Target, an HTH lysR-type domain-containing protein from Gammaproteobacteria: MHLPPVRQLQYLVALREELHFGKAVRSLNVTQSTLSSGIRELEISLGITLVERTNRSVSFTTAGEKITDRARYVLMQVEDPVTEAKSFTDPLALPLKLGAIPTIASFVMGNFAYALRKANPGLHQHIRENTTANLIAELLDNKLDLALLALPYDVGGLKPA

Starting nanobody, numbered sequentially along the chain: EVQLVESGGGLVQPGGSLRLSCAASGFTSSYYVMAWFRQAPGKEREGVSGISSHRGRTYYADSVKGRFTISSDNAKNTVYLQMNSLRPEDTAVYYCARRYFFLSSDILDDRYNYWGKGTLVTVSS

Co-folded model of the target and the binder:
Amino acid sequence: MHLPPVRQLQYLVALREELHFGKAVRSLNVTQSTLSSGIRELEISLGITLVERTNRSVSFTTAGEKITDRARYVLMQVEDPVTEAKSFTDPLALPLKLGAIPTIASFVMGNFAYALRKANPGLHQHIRENTTANLIAELLDNKLDLALLALPYDVGGLKPA
Amino acid sequence: EVQLVESGGGLVQPGGSLRLSCAASGFTSSYYVMAWFRQAPGKEREGVSGISSHRGRTYYADSVKGRFTISSDNAKNTVYLQMNSLRPEDTAVYYCARRYFFLSSDILDDRYNYWGKGTLVTVSS
Repeated sequence: MHLPPVRQLQYLVALREELHFGKAVRSLNVTQSTLSSGIRELEISLGITLVERTNRSVSFTTAGEKITDRARYVLMQVEDPVTEAKSFTDPLALPLKLGAIPTIASFVMGNFAYALRKANPGLHQHIRENTTANLIAELLDNKLDLALLALPYDVGGLKPA
Repeated sequence: EVQLVESGGGLVQPGGSLRLSCAASGFTSSYYVMAWFRQAPGKEREGVSGISSHRGRTYYADSVKGRFTISSDNAKNTVYLQMNSLRPEDTAVYYCARRYFFLSSDILDDRYNYWGKGTLVTVSS
């Protein structure tokens, strides 16, 4: 099995989003010829045509669309080993995932998050707003670390503080 | 048609707070990196804060770390910048920017595909 380099997956995703080689290269810091040859090498290694182009247009084949969806997922996962490695040397390097209901979201965004970061300068925070039911579901599914809710509410097996 | 629209700028006294919003429309991919940049008069545009759609990872310039917080509401396709403890040197036009894939390079590098028009923040007594 011949595996493509991650950079070729980046080229494919960029081209799909812009459907224009010139626009796609802007953020990639490569030449248009490098992008074009990278896409061709990817097609050769996978044994399938992903992209069709004429003098004036770019389109994706059905296979190209599906492979691009898979490539997006792969690119998103590349960050996880790096983040995991940091957790073994600095427990605060992992982002703190906070959720809040809309009625207190302004307070969380302004006062609480600010105070927490001021006391912990190395702390990374991801804050989102959602309904009570969705925040509880996300806590149980480990998509959040903490939620700011209005009680009383049935929180199941979660521990209110 | 894709669009980024910033709002929430204004005049504020030192030590005050503002919340900027960037509403994104017309984008079809759920994979993105969005960032705030700022440009003060006579200075080069600089990266302030960024957020990735993957796991909500956030990034901050050292000059704003501890004072600014970036967040997102994916249901509204909106990214926010909460700016606390504002200083006169934070005075600038703030721009929202977006790109559509993961880069291993500095997220605060200004190689972004889409830019908003900017919103003015003035910190003055």

Every structure and binding outcome below came from computation, with no experimental measurement behind it.

Round 1 made two changes to the binder, Tyr31Arg in CDR1 and Tyr112Phe in CDR3. The starting design had no reliable placement on the target, so neither tyrosine had known contacts. The changes were predicted to hurt binding. The variant could not be placed either, which left the loss unexplained, and the start remained the working design.

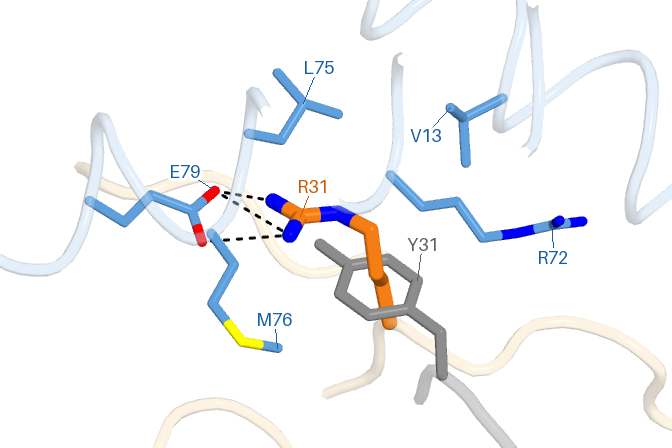
Tyr31Arg near target Arg72, Met76 and Glu79, with the old side chain gray, the new one orange and target residues blue. In every panel, a dashed line is a polar contact in that particular model; only those that persist from model to model count as bonds in the text.

Round 2 tried Ser53Ala, removing a CDR2 hydroxyl with no known partner. With this change, predicted affinity for the target stayed about where it was. No dependable pose emerged, and the serine was kept.

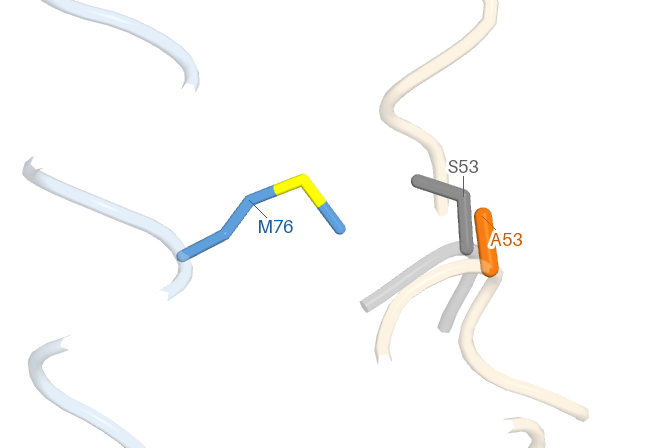
Ser53Ala beside target Met76.

Round 3 put Tyr100Lys into CDR3, trading an aromatic ring of unknown contacts for a flexible, positive side chain. The computed binding outcome, against the working design, was a loss. The placement stayed uncertain and offered no explanation.

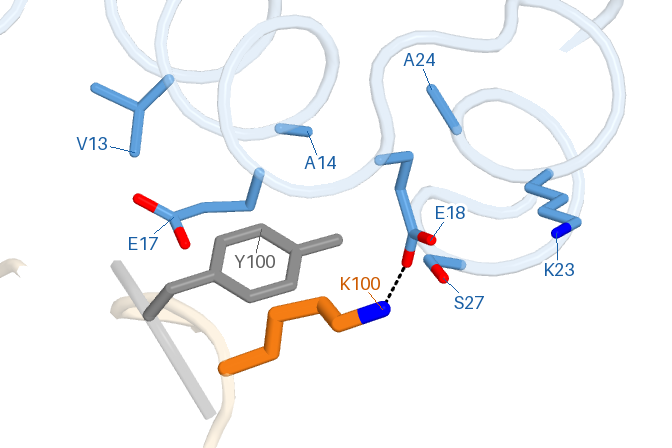
Tyr100Lys with target Ala14, Glu17, Glu18 and Ser27.

Round 4 combined Ser30Arg in CDR1 with His54Tyr and Arg57Lys in CDR2, all at positions without established contacts. The predicted affinity conferred by the trio trailed that of the working design. There was still no trustworthy pose, and no single change could be blamed.

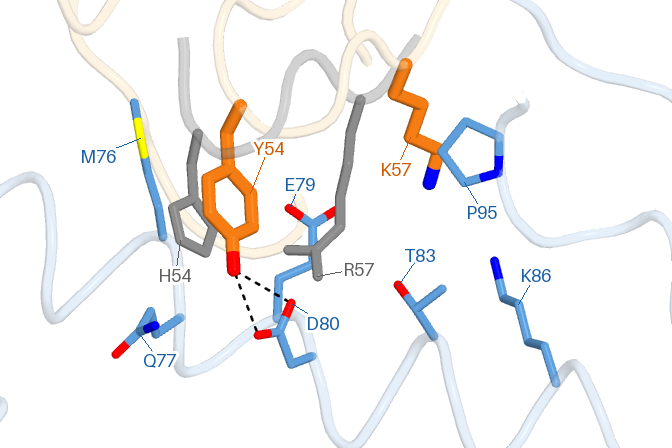
His54Tyr and Arg57Lys with target Met76, Glu79, Asp80 and Thr83.

Round 5 tried Tyr31Asn, putting a small amide in place of the CDR1 ring, whose partners remained unknown. With this change, the modelled association with the target seemed to hold. The binder again had no clear position. The ring apparently contributed little at this stage, but the change was not adopted.

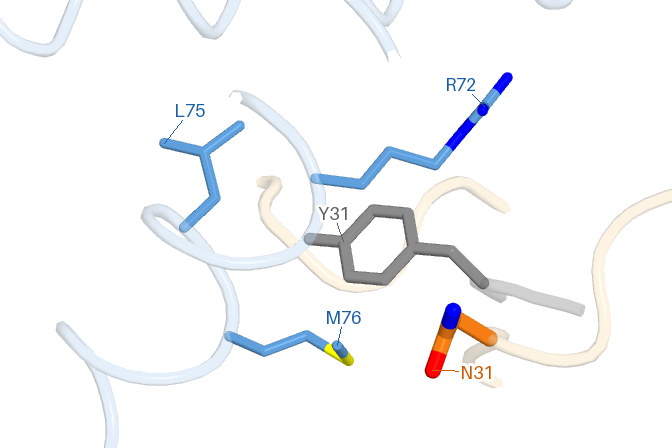
Tyr31Asn near target Arg72, Leu75 and Met76.

Round 6 took His54Tyr alone, replacing a CDR2 histidine with no assignable contacts. The change was predicted to help binding and entered the working design. The binder now had a defined pose, in which Tyr54 lay against Met76, Gln77 and Asp80 on a target helix and hydrogen bonded to Asp80. Tyrosine plausibly suited this patch by offering a broad ring to the methionine and a hydrogen bond donor to the carboxylate. Its companions in round 4 had evidently masked the benefit.

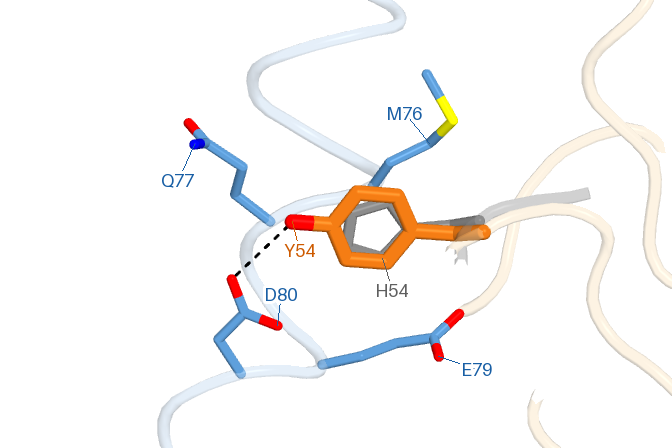
His54Tyr with target Met76, Gln77, Glu79 and Asp80.

Round 7 brought together Ser52Arg and Tyr59Phe in CDR2 and Tyr114Gln in CDR3. Ser52 had hydrogen bonded to target Glu79, which Tyr59 only grazed, and Tyr114 had hydrogen bonded to target Glu18. With these changes, affinity was expected to decrease. The pose became unreliable. Disturbing bonds to both glutamates may have mattered, though the effects could not be separated.

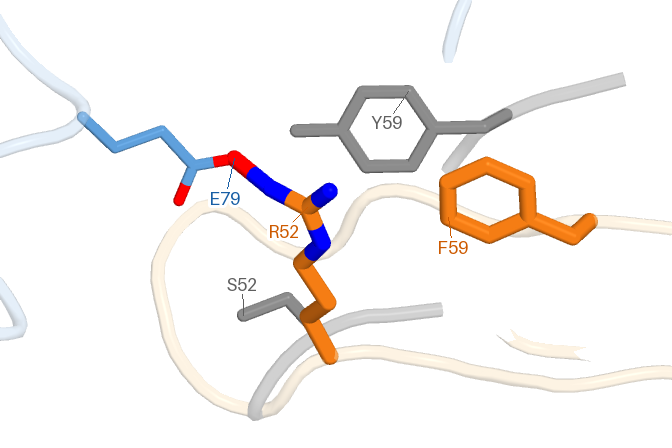
Ser52Arg and Tyr59Phe around target Glu79.

Round 8 tested Tyr100His. The binder's tyrosine had rested on target Ala14 and Glu17 and hydrogen bonded to target Ser27. Relative to the working design, the predicted binding outcome was a loss. No firm placement remained, perhaps because the smaller ring could not sustain those contacts with the rest of the binder as it then stood.

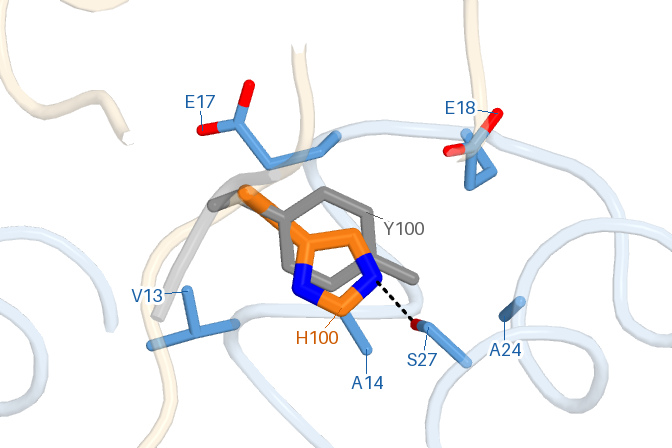
Tyr100His with target Ala14, Glu17 and Ser27.

Round 9 changed all three loops, with Ser30Lys, Ser52Ile and Ser105His. Of these serines, only Ser52 had a steady contact, its hydrogen bond to target Glu79. The computed affinity of the variant fell short of the working design's. Its contacts could not be resolved. Isoleucine's inability to replace that bond was one possible cause.

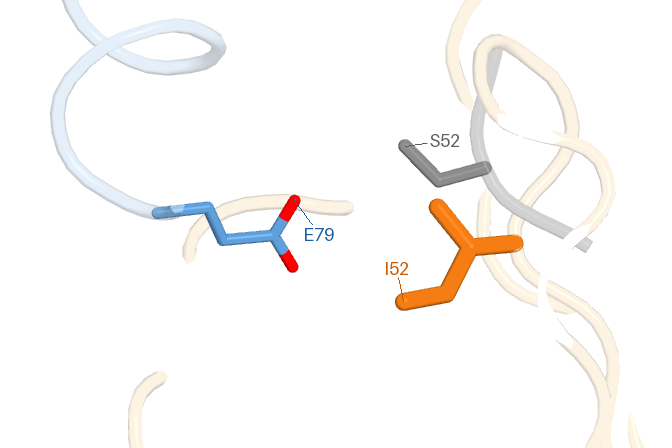
Ser52Ile, one of this round's changes, beside target Glu79.

Round 10 isolated Ser52Ile, again removing the hydroxyl that bonded to target Glu79. With this change alone, the modelled association seemed to deteriorate. The binder lost its defined pose, suggesting that a branched hydrocarbon was a poor neighbor for the carboxylate and that binder position 52 needed a polar group able to engage it.

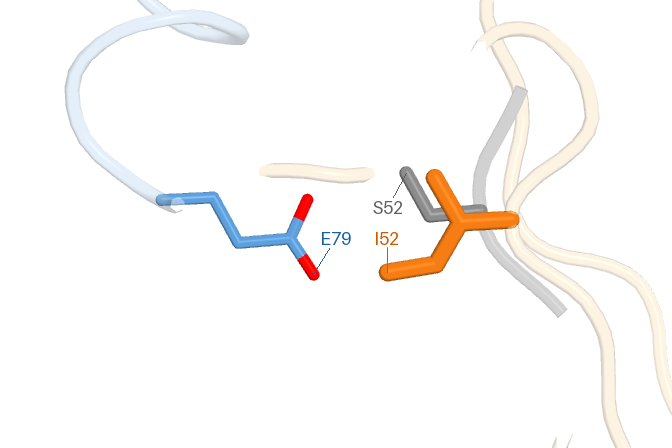
Ser52Ile on its own beside target Glu79.

Round 11 combined Ser29Tyr, Thr58Leu and Tyr100Arg. In CDR1, Ser29 had touched and hydrogen bonded to target Arg72. In CDR2, Thr58 had bonded to the backbone of target Gln125 and, through its own backbone, to target His126, which it also lay against. Tyr100 had contacted target Ala14, Glu17 and Ser27. The changes were predicted to hurt binding severely. No credible pose survived, possibly because several separate footholds were altered at once.

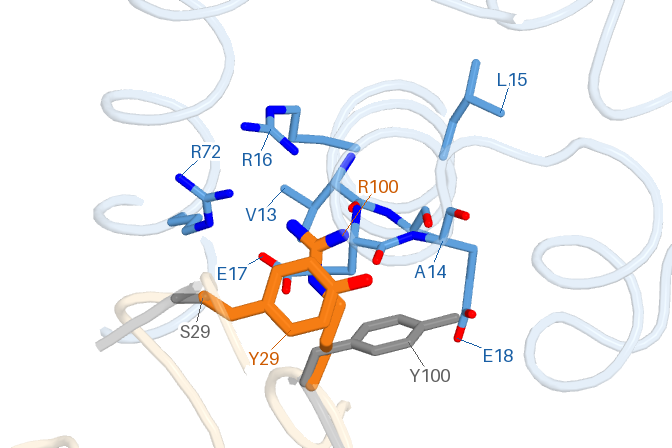
Tyr100Arg and Ser29Tyr, laid onto the earlier design's pose, with target Ala14, Glu17 and Arg72.

Round 12 paired Phe102Ile and Tyr114Asn in CDR3. Phe102 had leaned on target Glu79, and Tyr114 had bonded to target Glu18. Given both changes, affinity for the target was expected to drop. Ile102 sat against target Gln10 and Ser27 instead, while Asn114 found no lasting partner. Hydrogen bonds from binder Ser29 to target Arg72 and from binder Asn113 to target Ser27 also disappeared. The smaller side chains probably could not span the same surface.

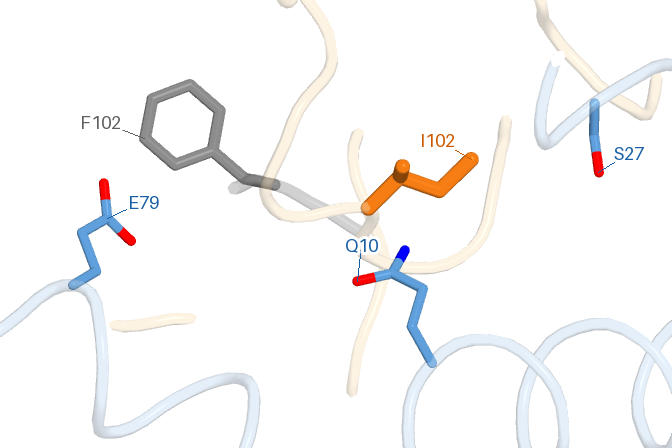
Phe102Ile with target Gln10, Ser27 and Glu79.

Round 13 introduced Thr28Asp and Ser29Lys in CDR1 and Phe101Leu in CDR3. Thr28 had brushed target Arg16, Ser29 had bonded to target Arg72, and Phe101 had covered target Val13, Ala14 and Leu28. The computed binding outcome, compared with the working design, was a loss. The variant could not be placed reliably. A lysine near the target's arginine and thinner hydrophobic packing were both plausible causes, neither tested alone.

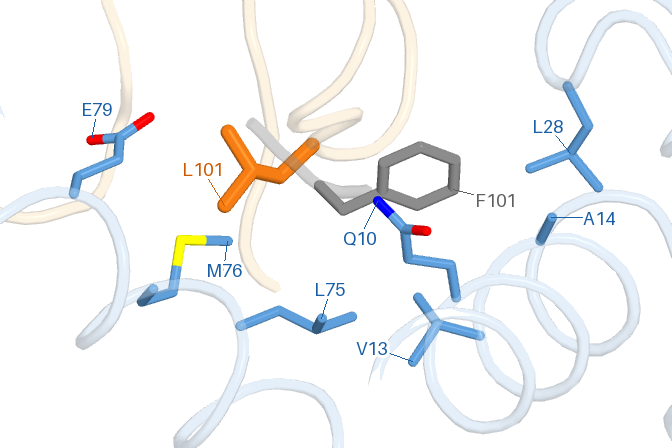
Phe101Leu with target Val13, Ala14 and Leu28.

Round 14 tried Tyr100Met with Tyr114Pro, replacing the tyrosines that hydrogen bonded to target Ser27 and Glu18, respectively. The predicted affinity conferred by this pair lagged far behind that of the working design. No settled pose was found. Neither new side chain could donate a hydrogen bond, and proline may also have distorted CDR3. The working design still carried only His54Tyr.

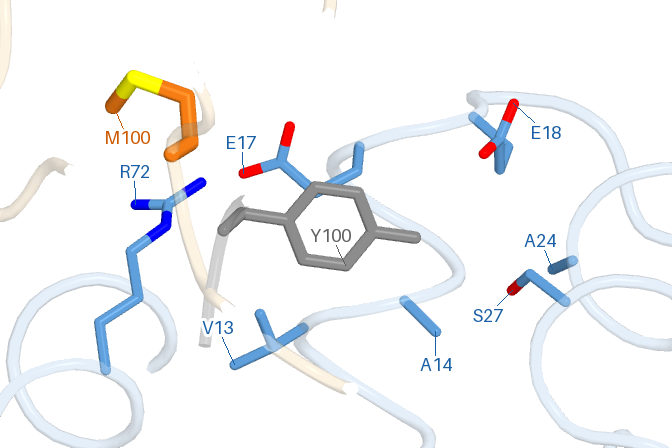
Tyr100Met with target Ala14, Glu17, Glu18 and Ser27.

Round 15 combined Ser52Arg, Tyr100His and Tyr114Arg. The old residues had hydrogen bonded to target Glu79, Ser27 and Glu18, respectively. With these changes, the modelled association seemed to improve, and all three were carried forward. Arg52 lay along target Glu79 and formed a salt bridge with it. Arg114 bridged to target Glu18, despite the nearby positive charge of target Lys23. His100 nestled against target Ala14, Glu17 and Ser27, keeping the bond to Ser27.

The pose also shifted. Binder Phe101 gained contact with target Arg72 and Met76, while binder Ser29 lost its bond to Arg72. Binder Arg57 gave up its contact with target Glu79 and its salt bridge to target Asp80, and came near the similarly charged target Lys86. Pairing arginines with both glutamates probably outweighed these costs. Still, Tyr100His had lost alone and Ser52Arg had lost in other company, so the credit belonged to the combination.

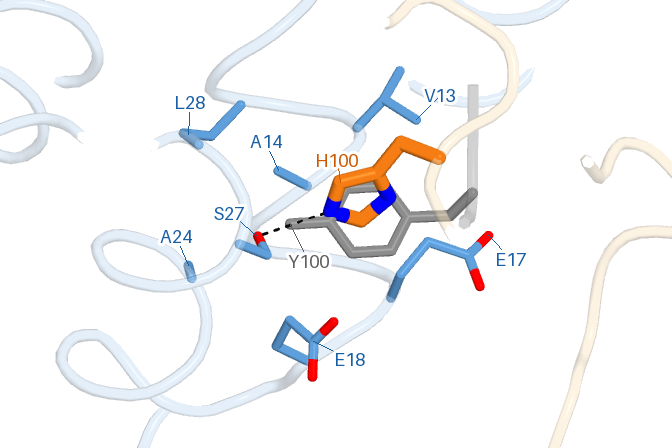
Tyr100His with target Ala14, Glu17, Glu18 and Ser27.

Round 16 made Tyr31Gly in CDR1 and Ser105Tyr in CDR3. Tyr31 had rested on target Arg72 and Met76, whereas Ser105 had no consistent partner. The changes were predicted to help binding, and both joined the working design. Gly31 only skimmed the target, but Tyr105 stretched across target Glu79, Val82, Thr83 and Lys86 and hydrogen bonded to Thr83. Binder Phe27 settled on target Arg16 and Glu17, and binder His100 gained a bond to that glutamate. Binder Tyr54 lost a bond to target Gln77, while binder Arg57 no longer sat near target Lys86. The new ring likely added useful surface, and glycine may have let CDR1 settle closer, but neither change was isolated.

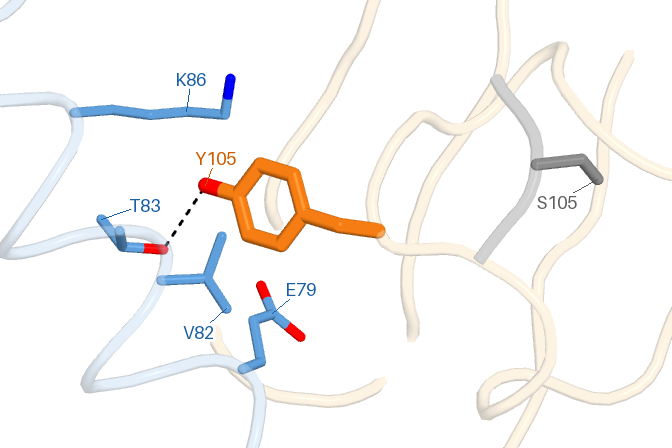
Ser105Tyr with target Glu79, Val82, Thr83 and Lys86, the old binder laid onto the new pose.

Round 17 tested Tyr54Val. The tyrosine had covered target Met76, Gln77, Glu79 and Asp80 and hydrogen bonded to Asp80. With valine there, affinity was expected to decrease sharply. Val54 reached only target Met76 and Glu79, and binder Arg52 and Tyr105 both stopped packing against that glutamate. Short and without a hydroxyl, valine apparently lost the hold on Asp80 and loosened the neighboring contacts too.

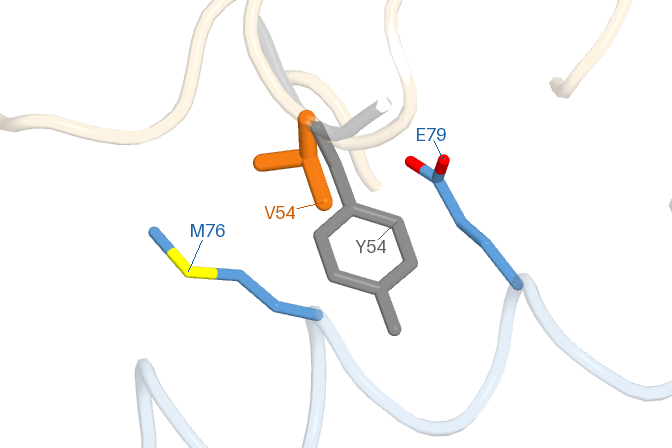
Tyr54Val with target Met76 and Glu79, the old binder laid onto the new pose.

Round 18 tried Phe102Ile alone. By then this CDR3 phenylalanine lay against target Gln10, Val13 and Leu28. The predicted binding outcome, set against the working design, was a large loss. The binder could no longer be placed with confidence. This largely nonpolar patch probably needed the reach and flat face of the ring, since isoleucine's hydrophobicity was not enough.

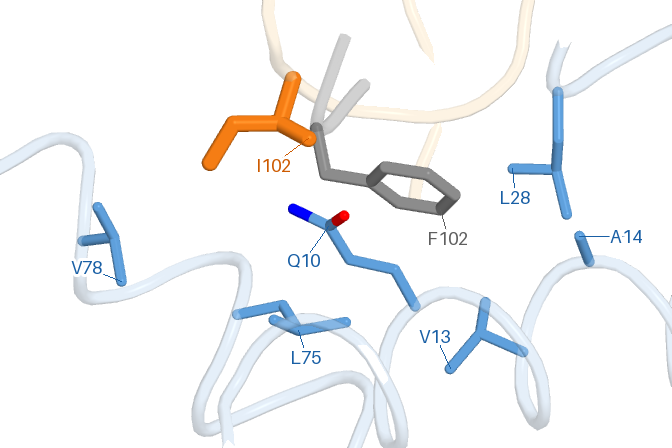
Phe102Ile, laid onto the earlier design's pose, with target Gln10, Val13 and Leu28.

The best design overall came from round 16 and carried Tyr31Gly, Ser52Arg, His54Tyr, Tyr100His, Ser105Tyr and Tyr114Arg. It was predicted to bind far better than the start, although its interface was modelled with only moderate confidence.

Final sequence: EVQLVESGGGLVQPGGSLRLSCAASGFTSSGYVMAWFRQAPGKEREGVSGIRSYRGRTYYADSVKGRFTISSDNAKNTVYLQMNSLRPEDTAVYYCARRHFFLSYDILDDRYNRWGKGTLVTVSS

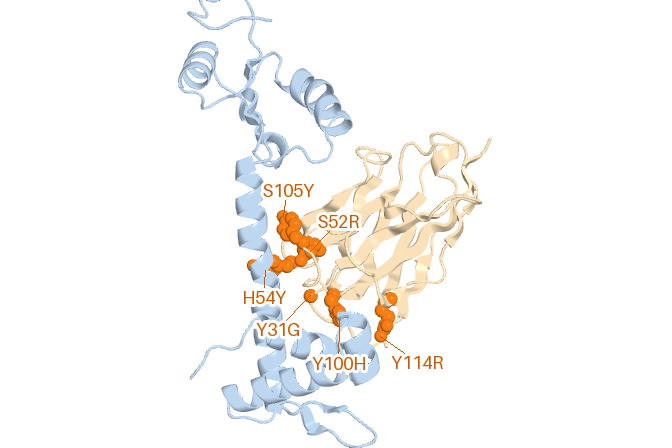
The whole final complex, with the target pale blue, the binder pale orange and side chains that differ from the start as orange spheres.

The predictions favored a binder that laid aromatic rings on the target's helices and met their acidic residues with positive charges or hydrogen bond donors. The clearest preferences, each backed by a single change, were tyrosine at binder position 54, over target Met76 and Asp80, and phenylalanine at 102, against target Gln10, Val13 and Leu28. Binder Phe101 extended this packing over target Arg72, Leu75 and Met76, and binder Tyr105 carried it toward target Val82 and Thr83. Arginines at binder positions 52 and 114, facing target Glu79 and Glu18, were favored as a set with His100, which bonded to target Glu17 and Ser27. Further support came from binder Arg55 at target Asp80, Asn113 at target Glu18, Arg111 at the backbone of target Arg26, and Phe27 and Ser29 around target Glu17. Binder position 31 did not need a ring.

The predictions disfavored branched aliphatic side chains at binder positions 52, 54 and 102, and lysine or histidine introduced alone at 100. Combinations that put a large residue at 29, or glutamine, asparagine or proline at 114, also fared poorly, though those changes were never judged individually.